Binder variants against leucine-responsive regulatory protein

The target was leucine-responsive regulatory protein: MDETDRRLLDLLRVNGRIGWAELGERIGLSASAVRRRVDRLTERGIIRGFTVDVDPDAEQGPGVAAYVELFCRGTVAPGELQRMLSAVPEVVTAGTITGEADALVLLRSRDVRSLEDALERLRMAPNVDHTRSAVVLTWLVSR

The starting binder was: GRELARRFLSEEGLRQLEEAERVRYPDIRGYDVLAYFDADGDLIARISVLRKDGSTDSYRLRFRFRSQEELRRVLEFVRVIHFDEDGYLRYED

Computed backbone of the complex, before any changes:
Amino acid sequence: MDETDRRLLDLLRVNGRIGWAELGERIGLSASAVRRRVDRLTERGIIRGFTVDVDPDAEQGPGVAAYVELFCRGTVAPGELQRMLSAVPEVVTAGTITGEADALVLLRSRDVRSLEDALERLRMAPNVDHTRSAVVLTWLVSR
Amino acid sequence: GRELARRFLSEEGLRQLEEAERVRYPDIRGYDVLAYFDADGDLIARISVLRKDGSTDSYRLRFRFRSQEELRRVLEFVRVIHFDEDGYLRYED
């Protein structure tokens, strides 16, 4: 992937509906050259698809989000945590961290009841000793 | 700790805490402490305990507070809730 491809991807991240001619004007390519690059990036799996960014409040209201600290028994390989957490649809992001907890997980659900249900599923994981969770009150920054 | 819990707990929350203190959990498989606000603005700390046999117990500690300072003290209490090696609920040290 060259520098032109990187610039193309940056513009598509801002506007996935940008026309190929306009994109080409910005990066110094013809529309057909842009299309060929997009097709190649898609074939290689670098572009996985296009989607919409929808205001969740417009669809179904704000729901509930919580940060969850996972405390595990002993040392747990990140791949094992990844597999377990990937199976929980409410998980938005998760990472291992250097703090007291082993991992920090962001959950999103319809309501507190659904959040409690997701936490029960997390506790079922064999290496999870306990969790501590706190509901998000206000998003200060959300990108 | 404990005096902060009693000061801010509702009557039902205090009964929940006292019940949780009486039960010994030598067979804990896992547990969770979740903090959230209910519709009335009270802080709820839900303690959920999973035993090795798959059964669960749940306790709901309802706290009433009138200021950000009181809320901070309640959250500090909730943060230290845990089960010790003998399976008893602790919330100090």

All structures and binding changes described here were predicted by computer, and none was measured in the lab.

The first design carried L34H in the binder's first strand, where leucine lay against target L115, L119 and S133. The result was a predicted loss, and the binder could not be placed reliably. A polar ring probably suited the two target leucines less well than an aliphatic side chain did.

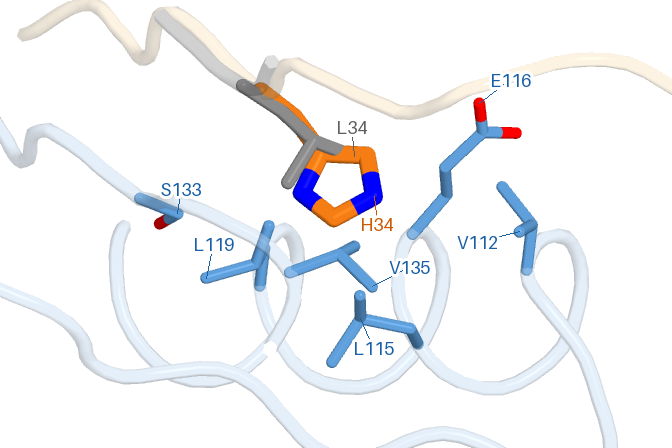
L34H laid onto the parent's pose, with the old side chain gray, the new one orange, and target residues including L115, L119 and S133 blue. These views use one predicted model apiece and draw its polar contacts as dashes; the text goes by what most predictions agree on, which may be fewer bonds.

The second design combined D32P and V78M. In the first strand, D32 touched target L119 and R123 and hydrogen-bonded to T131 and S133, while the backbone of V78, in the third helix, bonded to target R132. Predicted binding fell, leaving no dependable pose. Proline lacks an amide hydrogen and may have distorted the strand, though neither mutation was tested alone.

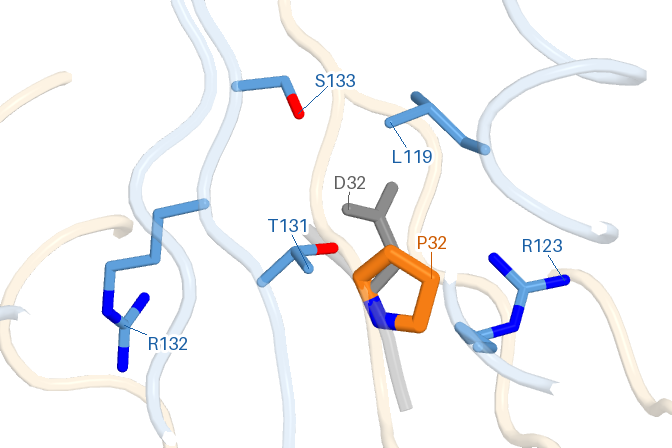
D32P superimposed on the parent's pose near target R123, T131 and S133.

R29V and L34Q both altered the first strand. R29 hydrogen-bonded to the backbone of target M124 and, through its own backbone, to the like-charged target R73; L34 met the target's leucine pair. The design took a predicted loss, with its placement uncertain. Polarity at position 34 was again a plausible cause, but R29V could have contributed.

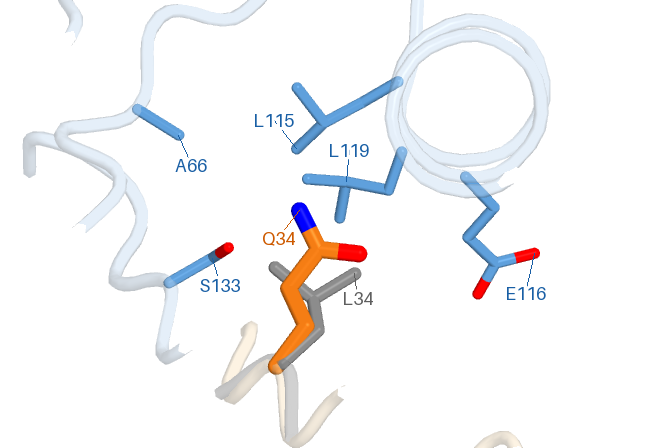
L34Q overlaid on the parent's pose beside target L115, L119 and S133.

D32K and V33S changed neighbors that both bonded to target T131 and S133, with V33 doing so backbone to backbone. A predicted loss followed, and no clear binding arrangement emerged. Lysine may have been repelled by target R123, or serine may have supported the strand less well than valine.

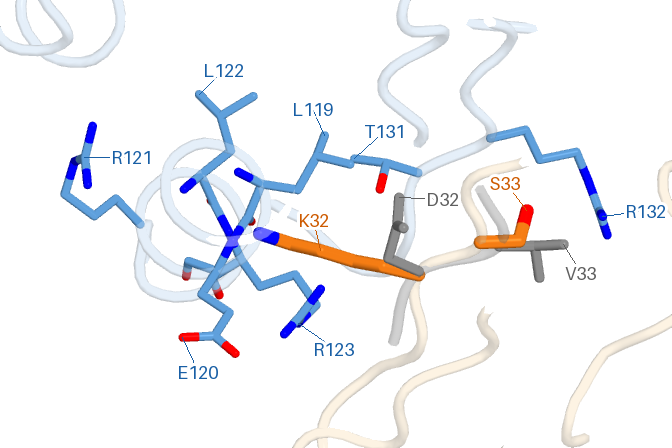
D32K and V33S on the parent's pose, with target R123, T131 and R132.

L34K replaced only the leucine facing target L115, L119 and S133. This brought a predicted loss and an unresolved pose. As with histidine and glutamine, the likely cost was putting a water-loving group against a hydrophobic patch.

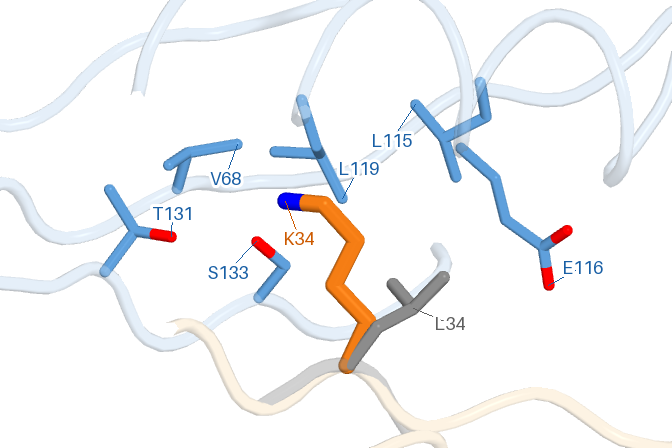
L34K placed in the parent's pose among target L115, L119 and S133.

In the second strand, L50Y enlarged a side chain that rested on target R123 and M124. Modelled binding declined. The new contacts could not be established, but the rigid ring may have been too bulky for that space.

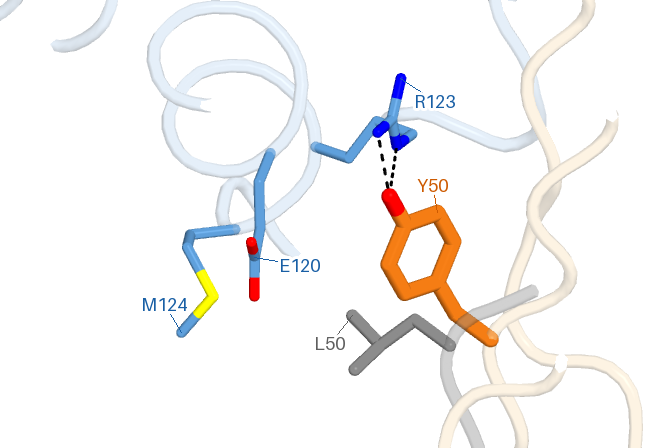
L50Y beside target E120, R123 and M124.

F37L changed the first-strand residue that leaned on target L137. It produced a predicted gain and became the parent. Leucine touched the same target residue, so the contacts alone did not explain the improvement.

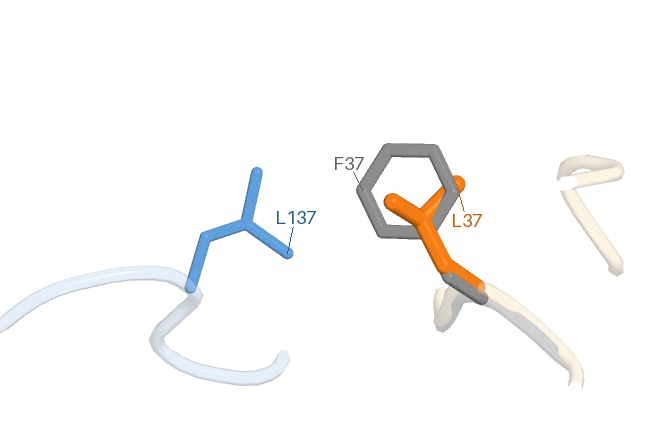
F37L next to target L137.

With L37 in place, the next design introduced Y31L. This first-strand tyrosine paired its backbone with target D129 and T131 and lay against H130. The predicted loss was large, and no trustworthy pose remained. Leucine may have been a poor match for these polar surroundings.

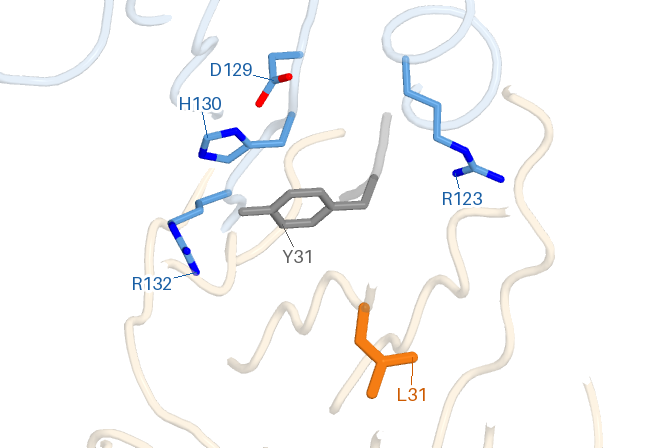
Y31L laid over the parent's pose near target D129, H130 and R132.

G30D came with R46H. First-strand G30 only grazed target R73 and D129, whereas second-strand R46 formed a salt bridge with target E116 and sat near the like charge of target R123. Together they caused a large predicted loss, with the binder's position undefined. Crowding by aspartate or a poor fit for histidine could have been responsible.

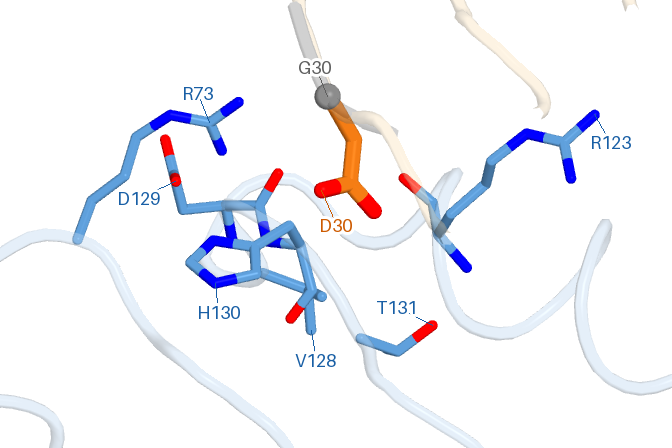
G30D mapped onto the parent's pose, with target R73, R123 and D129.

Y36Q removed a first-strand ring that covered target V112 and V135. Predicted binding dropped steeply, and the complex was no longer well defined. Glutamine probably could not replace the broad nonpolar face that tyrosine offered the two valines.

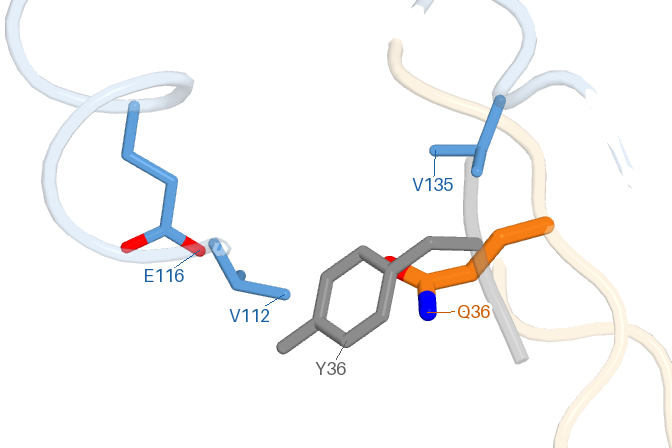
Y36Q near target V112, E116 and V135.

V33K changed a residue whose backbone paired with target T131 and S133. It gave a large predicted loss and no reliable placement. Lysine can make the same backbone bonds, so the side chain presumably mattered. Valine favors a strand more than lysine or serine does, and a positive charge near target R132 may have added a penalty.

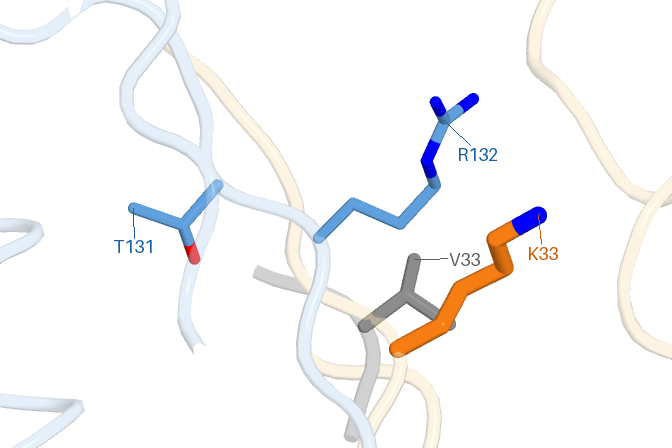
V33K alongside target T131 and R132.

Another design joined D32Q to I81E. In this parent, D32 touched target T131 and formed a salt bridge with R123, and the backbone of loop residue I81 bonded to target R132. A heavy predicted loss resulted, without a settled pose. Glutamine would have forfeited the salt bridge, while glutamate might have disturbed the loop; the two effects could not be separated.

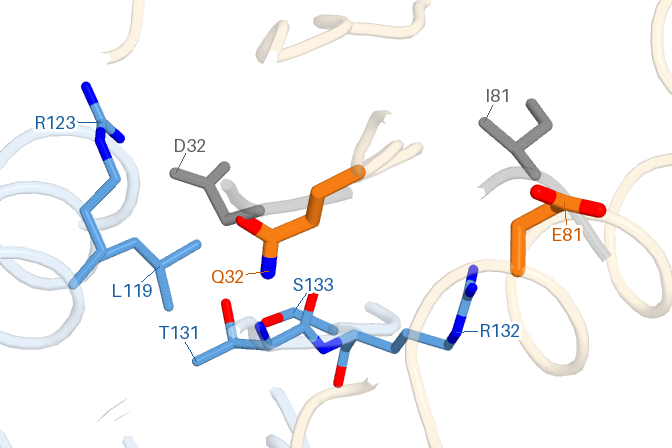
D32Q and I81E superimposed on the parent's pose near target R123, T131 and R132.

L34Y and S48E replaced the leucine on target L115, L119 and S133 and a second-strand serine that just brushed target R123. The predicted loss was again large, and the new contacts were uncertain. Every replacement of L34 had accompanied a loss, suggesting a patch selective for shape as well as hydrophobicity, although S48E may have shared the blame.

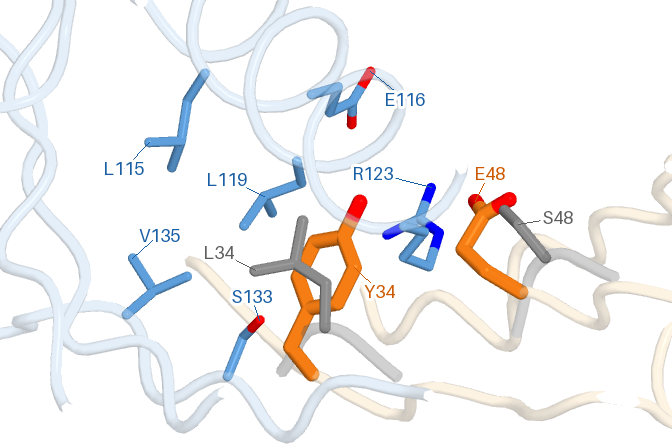
L34Y and S48E with target L115, L119 and R123.

Y31Q returned to the tyrosine that contacted target H130 and paired with D129 and T131. Predicted binding was essentially unchanged, and the parent was retained. Glutamine kept the backbone bonds but gave up the H130 contact. Elsewhere, binder V33 now touched target R132, binder R46 bridged to target E120, and binder S48 made a backbone hydrogen bond with target R123. The ring thus appeared dispensable, and the contrast with leucine suggested that a polar group, shared by tyrosine and glutamine, suited this position.

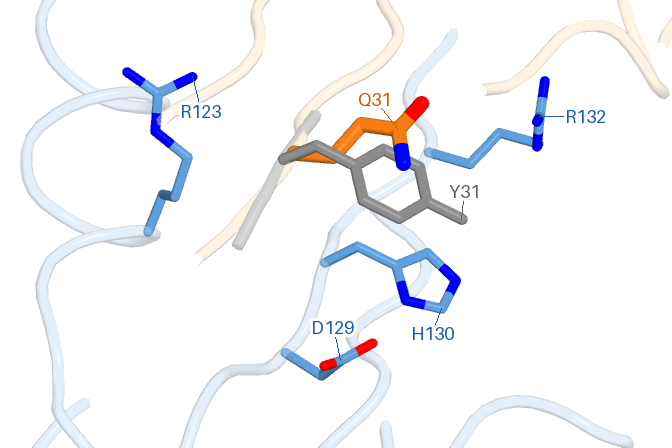
Y31Q beside target D129, H130 and R132.

G30S and A35S put two serines in the first strand. G30 had made only glancing contact with target R73 and D129, and A35 paired its backbone with target S133 and V135. The design earned a predicted gain, and both mutations were carried forward. S30 nestled against target R123 and hydrogen-bonded to its backbone, while S35 kept alanine's pairing. Binder R29 also settled against target M124, and binder D32 traded its salt bridge with target R123 for hydrogen bonds to T131 and S133. The new contacts hinted at better anchoring around S30, but neither serine was tested alone.

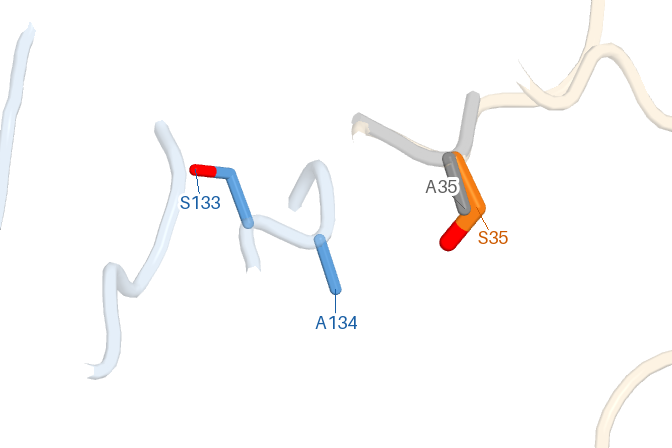
A35S next to target S133 and A134.

D32N and S35D then altered the aspartate bonded to target T131 and S133 and the serine paired with target S133 and V135. There was a large predicted loss. N32 kept both hydrogen bonds and touched target L119, but D35 lost the backbone bond to V135. Binder R60 also lost its salt bridge with target E116, although binder R46 was no longer close to target R123. Aspartate is a poor strand former and may have frayed the pairing at position 35, but removing the charge at 32 could also have mattered.

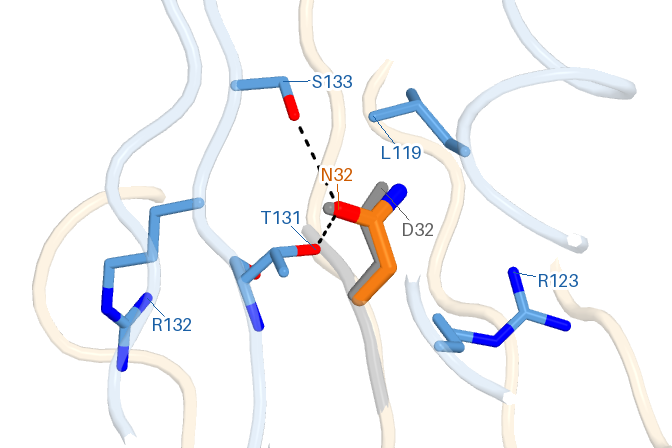
D32N among target L119, T131 and S133.

R46A was paired with T56K. R46 bridged to target E116 while lying near target R123, and third-strand T56 scarcely reached target E120. The outcome was a predicted gain, and both mutations were kept. A46 made no consistent target contact, K56 lay against E120 and formed a salt bridge with it, and binder L34 gained contact with E116. Moving the positive charge may have eased repulsion from R123 while engaging another glutamate, with binder R60 still holding E116. Neither mutation could be credited separately.

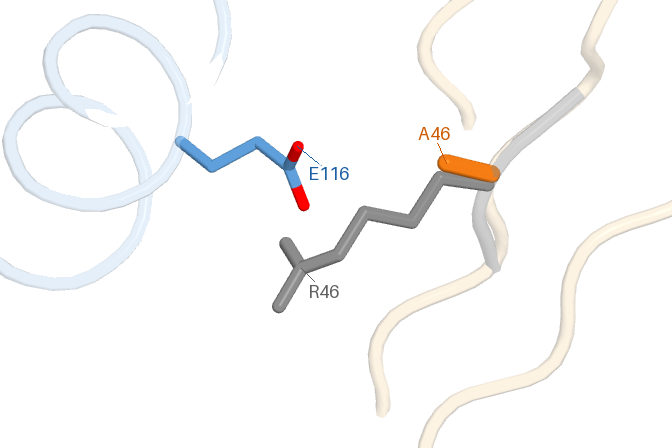
R46A near target E116.

That last design was the best overall, with a large predicted gain over the start and a confidently modelled interface. It carried G30S, A35S, F37L, R46A and T56K: GRELARRFLSEEGLRQLEEAERVRYPDIRSYDVLSYLDADGDLIAAISVLRKDGSKDSYRLRFRFRSQEELRRVLEFVRVIHFDEDGYLRYED

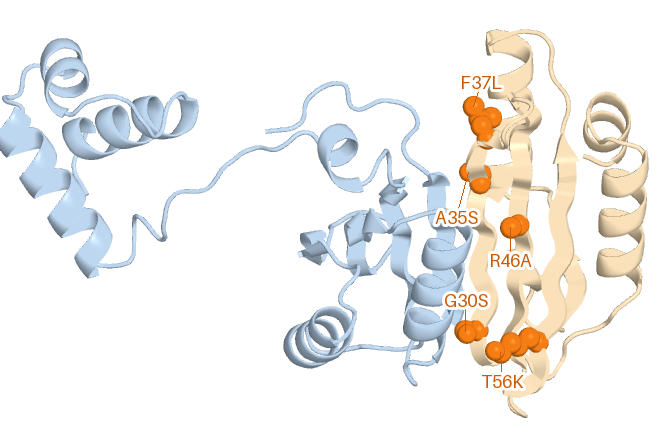
The whole final complex, with the target pale blue, the binder pale orange, and side chains that differ from the start as orange spheres.

Overall, the predictions favored a binder whose first strand paired with the target strand from D129 to V135, through the backbones of binder positions 31, 33 and 35. They preferred tyrosine or glutamine at 31, valine at 33 and a small neutral residue at 35. Hydrophobic side chains reinforced that pairing: leucine at 34 on target L115 and L119, tyrosine at 36 on target V112 and V135, leucine rather than phenylalanine at 37 on target L137, and leucine at 50 on target M124.

The favored polar arrangement had binder R29 and S30 bonded to the backbones of target M124 and R123, and binder D32 bonded to target T131 and S133, although none of these was varied alone. Binder K56 and R60 met target E120 and E116, and the backbones of binder R79 and I81 held target R132. The predictions argued against polar or bulky replacements at 34, leucine at 31, lysine at 33, glutamine at 36 and tyrosine at 50. On the weaker evidence of paired mutations, they also discouraged replacing D32, putting aspartate at 30 or 35, and placing positive charge close to target R123.